A phenylalanine on a glycine-rich loop marked this site on the target, a metazoan riboflavin kinase. The starting design, an 80-residue helical minibinder, gathered several side chains around that ring and laid its third helix across the site. All structures and effects described here came from computational prediction and may not match real binding.

Target sequence: MISVLPLLVSGKVVKGFGRGGKDLGCPTANLDDEVLENLPKSLICGVYYGLARVGNGEVYKTALSIGLNPHYGNERKTLEVHLIDFHVADFYGSEIRVLIVGFIREMTAFISLDHLKAAIANDIAVSKEELPAELVDKFKIEYFSE

Starting binder sequence: MKISDMSREQLKEFAKSDQGMFELSVRFLKGLYERKGASPEVVASLLFKFVMDPPTFDEFIEFSKKFFGEDEIYEILKEN

## Trial 1: Q19H

Q19H, in the binder's second helix, improved predicted binding and gave the new running best. Both side chains only grazed target L113, so the gain may have arisen elsewhere: binder D18 met L113, while binder D53 and E59 formed a backbone hydrogen bond and a salt bridge, respectively, with target R19.

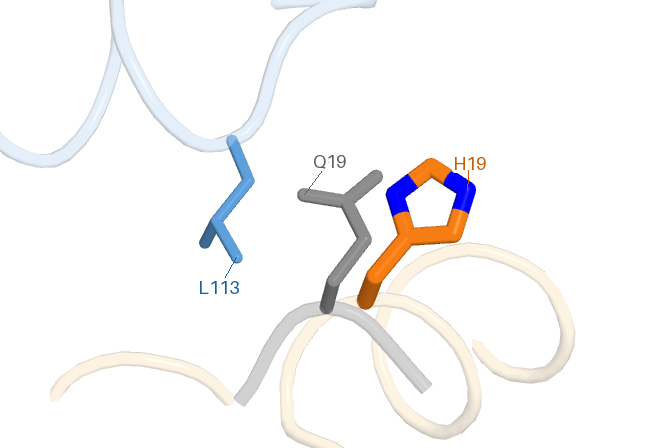
Q19H beside target L113, with the old side chain gray, the new one orange and the target blue. The close-ups each come from a single predicted structure, whose polar contacts are dashed; some don't hold up in repeat predictions, and the text doesn't count them.

## Trial 2: V42E

V42E, in the third helix, decreased predicted affinity. Glutamate kept valine's contacts with target L68 and P70 but put a negative charge near target E75. Repulsion probably explained the result, and binder S39 also lost its hydrogen bonds to E75.

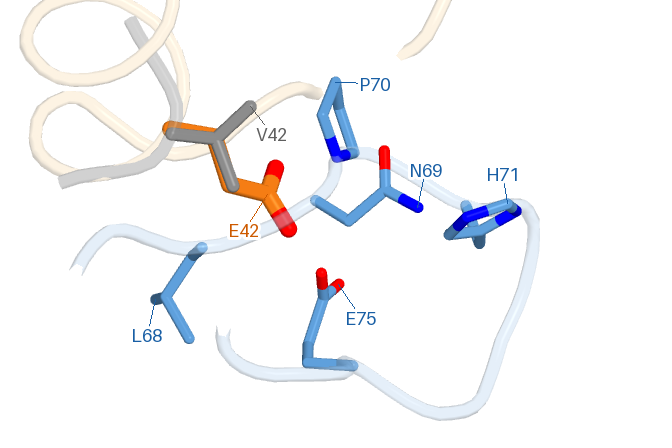
V42E with target L68, N69, P70, H71 and E75.

## Trial 3: V42Y and F67L

Together, V42Y and F67L had a strongly negative predicted effect. Both original residues had touched target P70, and the variant could not be placed reliably. Tyrosine may have been too bulky, or leucine a poor replacement for the ring.

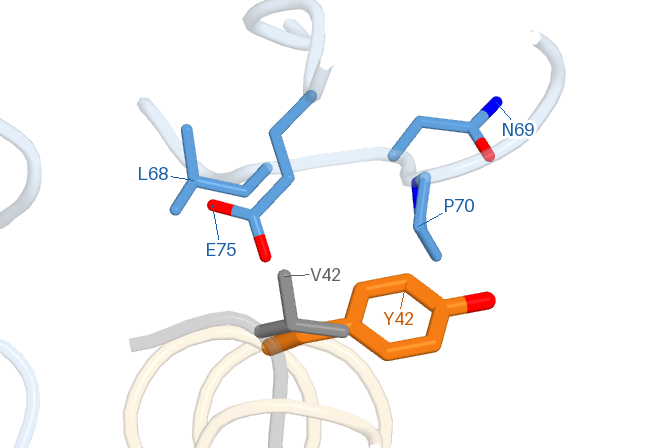
V42Y with target L68, N69, P70 and E75.

## Trial 4: F57W and G69S

With F57W in the fourth helix and G69S in a loop, predicted binding was reduced. Neither position consistently touched the target before or after. The contacts that binder D18 and E59 had gained in trial 1 disappeared, suggesting an indirect effect.

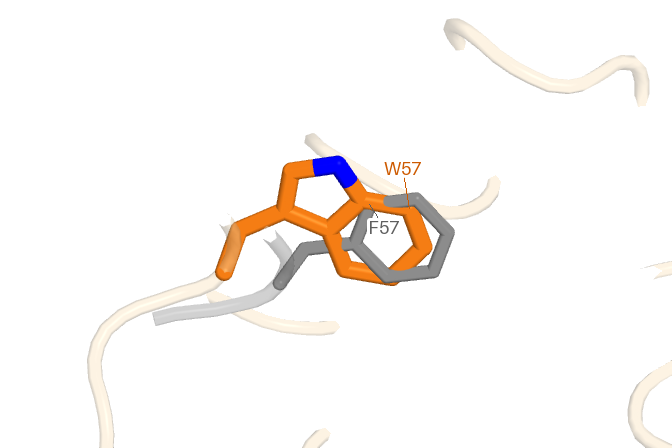
F57W, with no target residue near enough to draw.

## Trial 5: L47Q and F48K

L47Q and F48K, both in the third helix, increased predicted affinity and were carried forward. Leucine had only brushed the target, whereas glutamine hydrogen-bonded to the backbone of target F110 and I111. Lysine gave up phenylalanine's contacts with target V47 and H82, stayed against M107 and I120, and hydrogen-bonded to S65. Long side chains with polar tips seemed to suit this mixed surface, though neither substitution was tested alone.

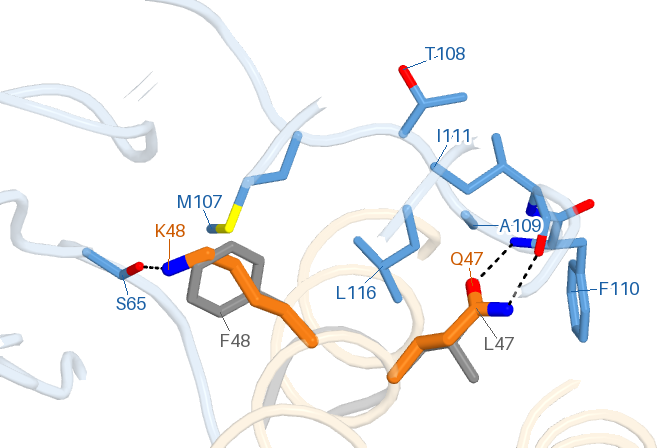
L47Q and F48K among target S65, M107, F110, I111 and L116.

## Trial 6: Y33S, E41L and P54S

Combining Y33S, E41L and P54S greatly reduced predicted binding. Binder position 33 lost its contact with target F110, while L41 reached beyond target L68 to C45 and M107. The backbone of binder S54 hydrogen-bonded to target R19, but neighboring D53 lost its bonds to the backbone of target G18 and R19, and binder V51 left target L113. The losses may have outweighed the gains.

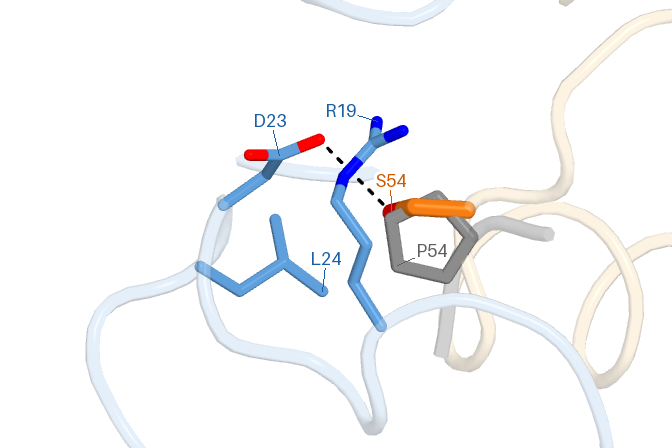
P54S with target R19, D23 and L24.

## Trial 7: R27A, E41L and K78R

R27A, E41L and K78R left predicted binding essentially unchanged, and the running best stood. Leucine again added target C45 to the existing L68 contact, with no evident net benefit. Binder positions 27 and 78 had no lasting target contact in either form.

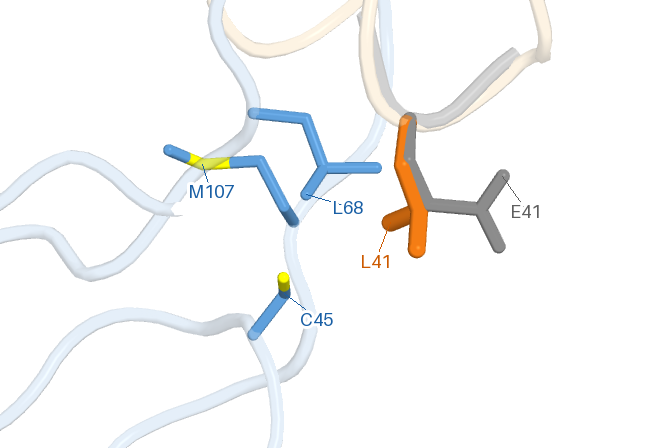
E41L with target C45, L68 and M107.

## Trial 8: R27A, Y33S and E41L

The predicted effect of R27A, Y33S and E41L was positive, and all three entered the running best. Binder L41 lay against target C45 and L68, a reasonable setting for a nonpolar side chain. Binder A27 made no steady contact, position 33 lost target F110, and binder K48 lost target M107. Because E41L also appeared in trials 6 and 7, the combination seemed to matter, for reasons the contacts did not reveal.

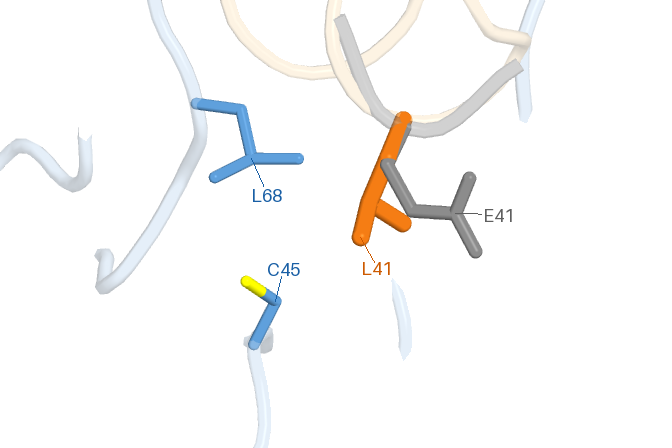
E41L with target C45 and L68.

## Trial 9: H19Q, P54S and S64A

H19Q, P54S and S64A increased predicted affinity and were kept, undoing trial 1. The restored glutamine rested against target L113, while binder S54 and A64 had no stable target partner. Binder F22 gained contacts with target I111 and L116, and binder D18 with target K117, so a closer fit of the second helix may have helped. P54S was evidently tolerable here, despite trial 6.

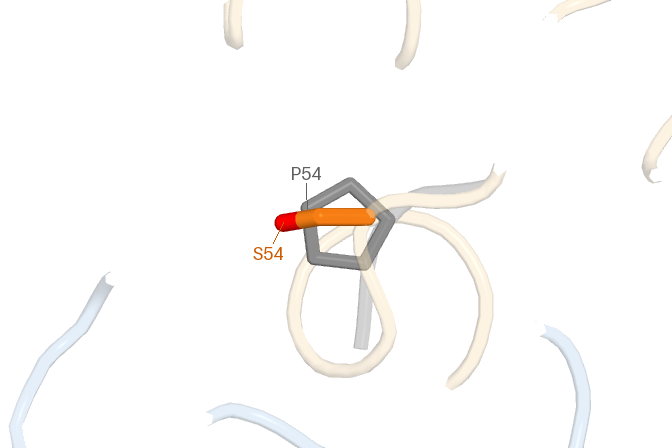
P54S, with no target residue within drawing range.

## Trial 10: F22A

F22A, in the second helix, sharply decreased predicted affinity. The ring had spanned target I111, S112, L113 and L116, whereas alanine reached only L113. As a lone substitution, this was the clearest evidence that this largely hydrophobic patch favored a large side chain.

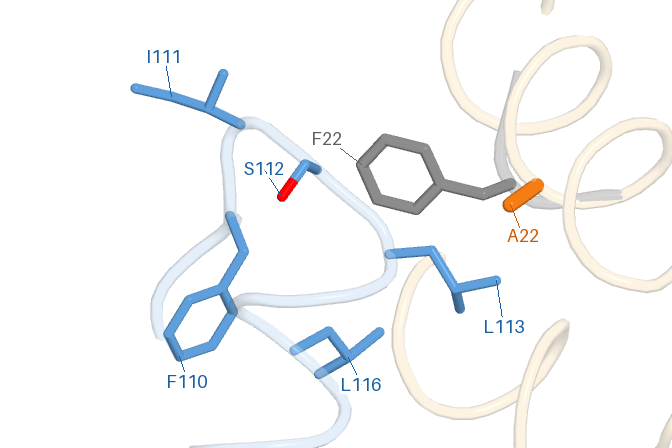
F22A facing target F110, I111, S112, L113 and L116.

## Trial 11: F22S, V43I and F63M

For F22S, V43I and F63M, the predicted effect was strongly negative. Serine scarcely reached target L113, while binder I43 still skimmed target A109 and binder M63 still met target F17. The binder shifted, losing its salt bridge to target K117 and its hydrogen bond to target S65. Given trial 10, removing the F22 ring was a likely contributor.

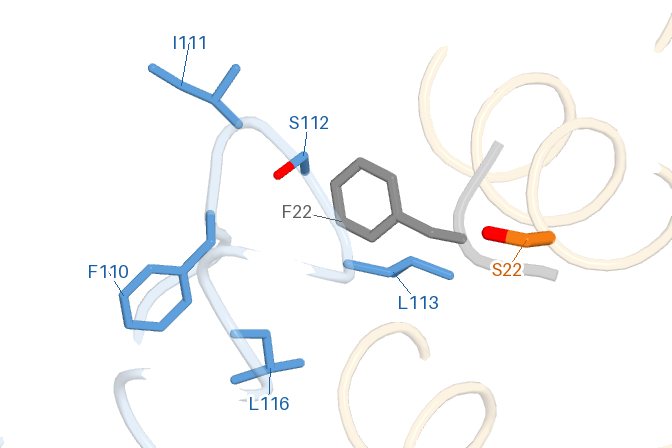
F22S with target F110, I111, S112, L113 and L116.

## Trial 12: F22T, L41S and Q47S

Predicted binding with F22T, L41S and Q47S was much reduced. Threonine retained only target L113, binder S41 lost target C45 and nearly lost L68, and binder S47 touched target F110 without glutamine's hydrogen bond. The salt bridge to target K117 also went. All three replacements were probably too short to do their predecessors' work.

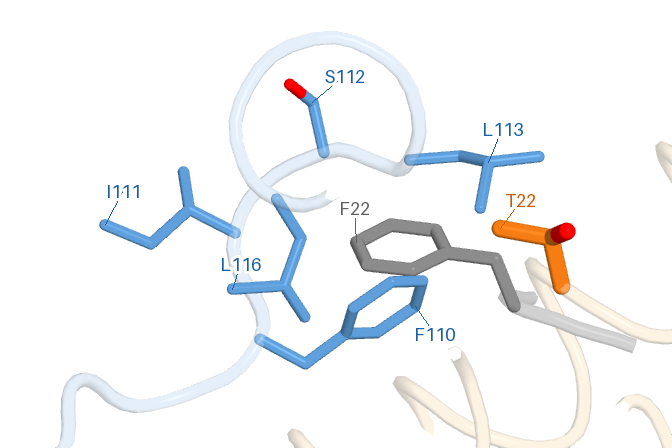
F22T beside target F110, I111, S112, L113 and L116.

## Trial 13: F22L, P55V and F63E

F22L, P55V and F63E brought a large decrease in predicted affinity. No dependable binding arrangement emerged, so the new contacts were unknown. Binder P55 and F63 had both flanked target F17, and placing a charge by that ring while shrinking binder F22 may have disturbed two hydrophobic patches at once.

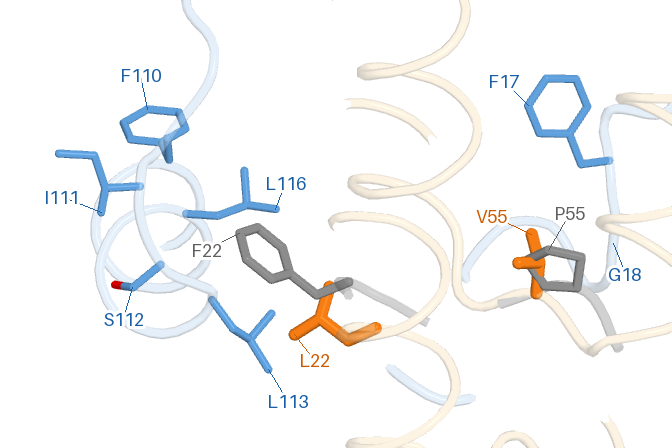
F22L and P55V overlaid on the earlier design's pose, with target F17, G18, I111, L113 and L116.

## Trial 14: P55M

The loop substitution P55M had a negative predicted effect. Methionine still touched target F17, but binder F50 and D53 no longer lay against it, and new polar bonds to target R19 and G20 did not compensate. Proline's rigidity may have helped arrange its neighbors around the ring.

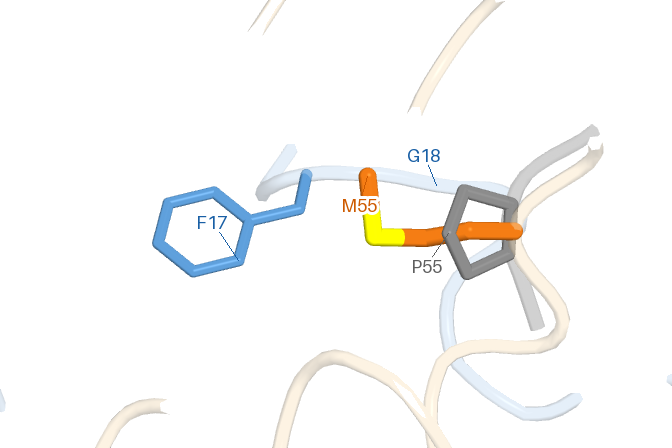
P55M with target F17 and G18.

## Trial 15: K49P, F50Y and F67L

K49P, F50Y and F67L reduced predicted binding severely. Binder K49 had touched target F17, hydrogen-bonded to N30 and formed a salt bridge with E80; proline met only target M107. The binder moved, taking position 50 from target F17 to the area around V47, H82 and D123, while binder L67 stayed on target P70. Lost polar bonds and a proline within the helix were plausible causes.

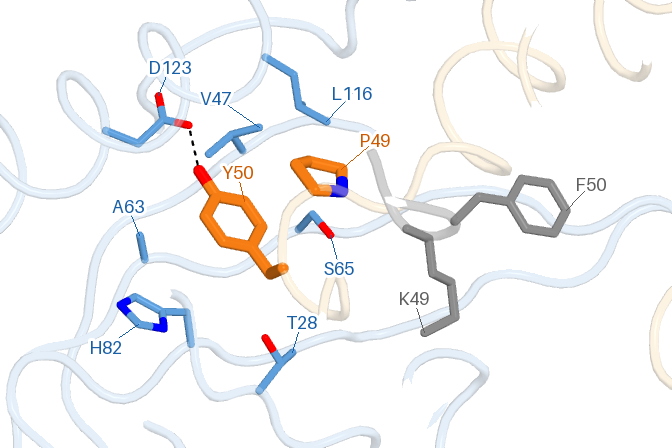
K49P and F50Y, with the old binder overlaid on the new pose, near target T28, V47, H82 and D123.

## Trial 16: V42A, A44P and S54P

After V42A, A44P and S54P, predicted affinity decreased steeply. Binder A42 lost target E75, binder P44 kept alanine's contacts with target M107, T108 and A109, and binder P54 grazed target R19. These modest changes hardly explained the drop, although proline, which lacks a backbone amide hydrogen, may have strained the third helix.

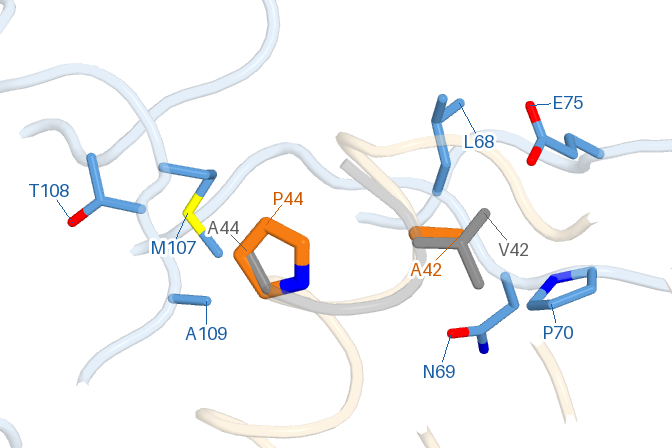
V42A and A44P with target L68, P70, E75, M107, T108 and A109.

## Trial 17: A44N, Q47L and S54P

A44N, Q47L and S54P had a large negative predicted effect. Asparagine gained a hydrogen bond to the backbone of target T108 but lost M107, and leucine touched target F110 without bonding to its backbone. Binder F22 also lost target I111. New hydrogen bonds from binder D53 and the P54 backbone to the target's glycine-rich loop apparently could not offset these losses.

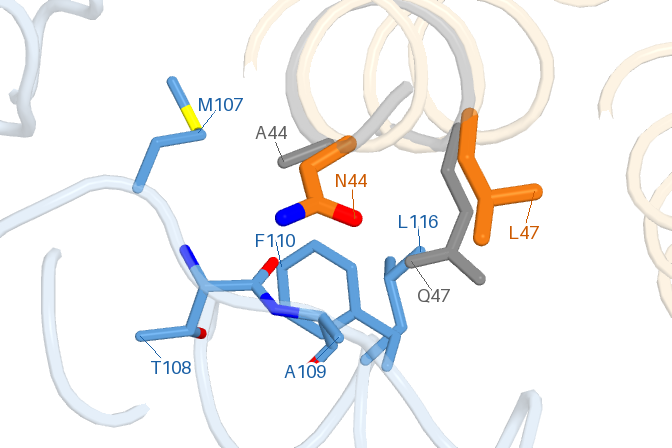
A44N and Q47L with target M107, T108, A109, F110 and L116.

## The final design

The overall best came from trial 9. It carried R27A, Y33S, E41L, L47Q, F48K, P54S and S64A, and its predicted binding was greatly improved over the start.

Final binder sequence: MKISDMSREQLKEFAKSDQGMFELSVAFLKGLSERKGASPLVVASLQKKFVMDSPTFDEFIEFAKKFFGEDEIYEILKEN

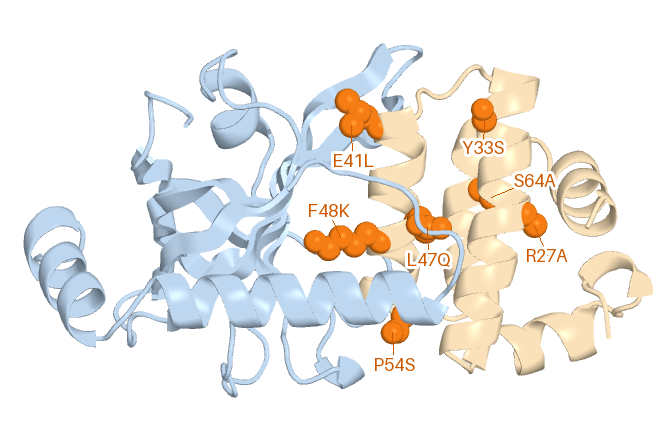
The final complex, with the target pale blue, the binder pale orange and side chains that differ from the start as orange spheres.

## What the target wanted

The predictions favored a large aromatic residue at binder position 22, covering target I111, L113 and L116, with binder D18 nearby pairing with target K117. Around target F17, they favored keeping the nonpolar cluster of binder F50, P55 and F63, though only P55 was tested alone.

Along the binder's third helix, the preferred pattern was nonpolar L41 and V42 near target L68, a small A44, and then polar side chains with specific partners. Binder S45 and Q47 bonded to the backbone of target L68 and F110, respectively, binder K48 to target S65, and binder K49 to target N30 and E80. Most of this evidence came from combined substitutions, and S45 was never varied.

The predictions disfavored shrinking binder F22, replacing binder P55 and placing an acid beside target E75. Combinations that put proline at binder position 44 or 49, or tyrosine at 42, also fared poorly. Extra hydrogen bonds to the glycine-rich loop did not reliably improve predicted binding.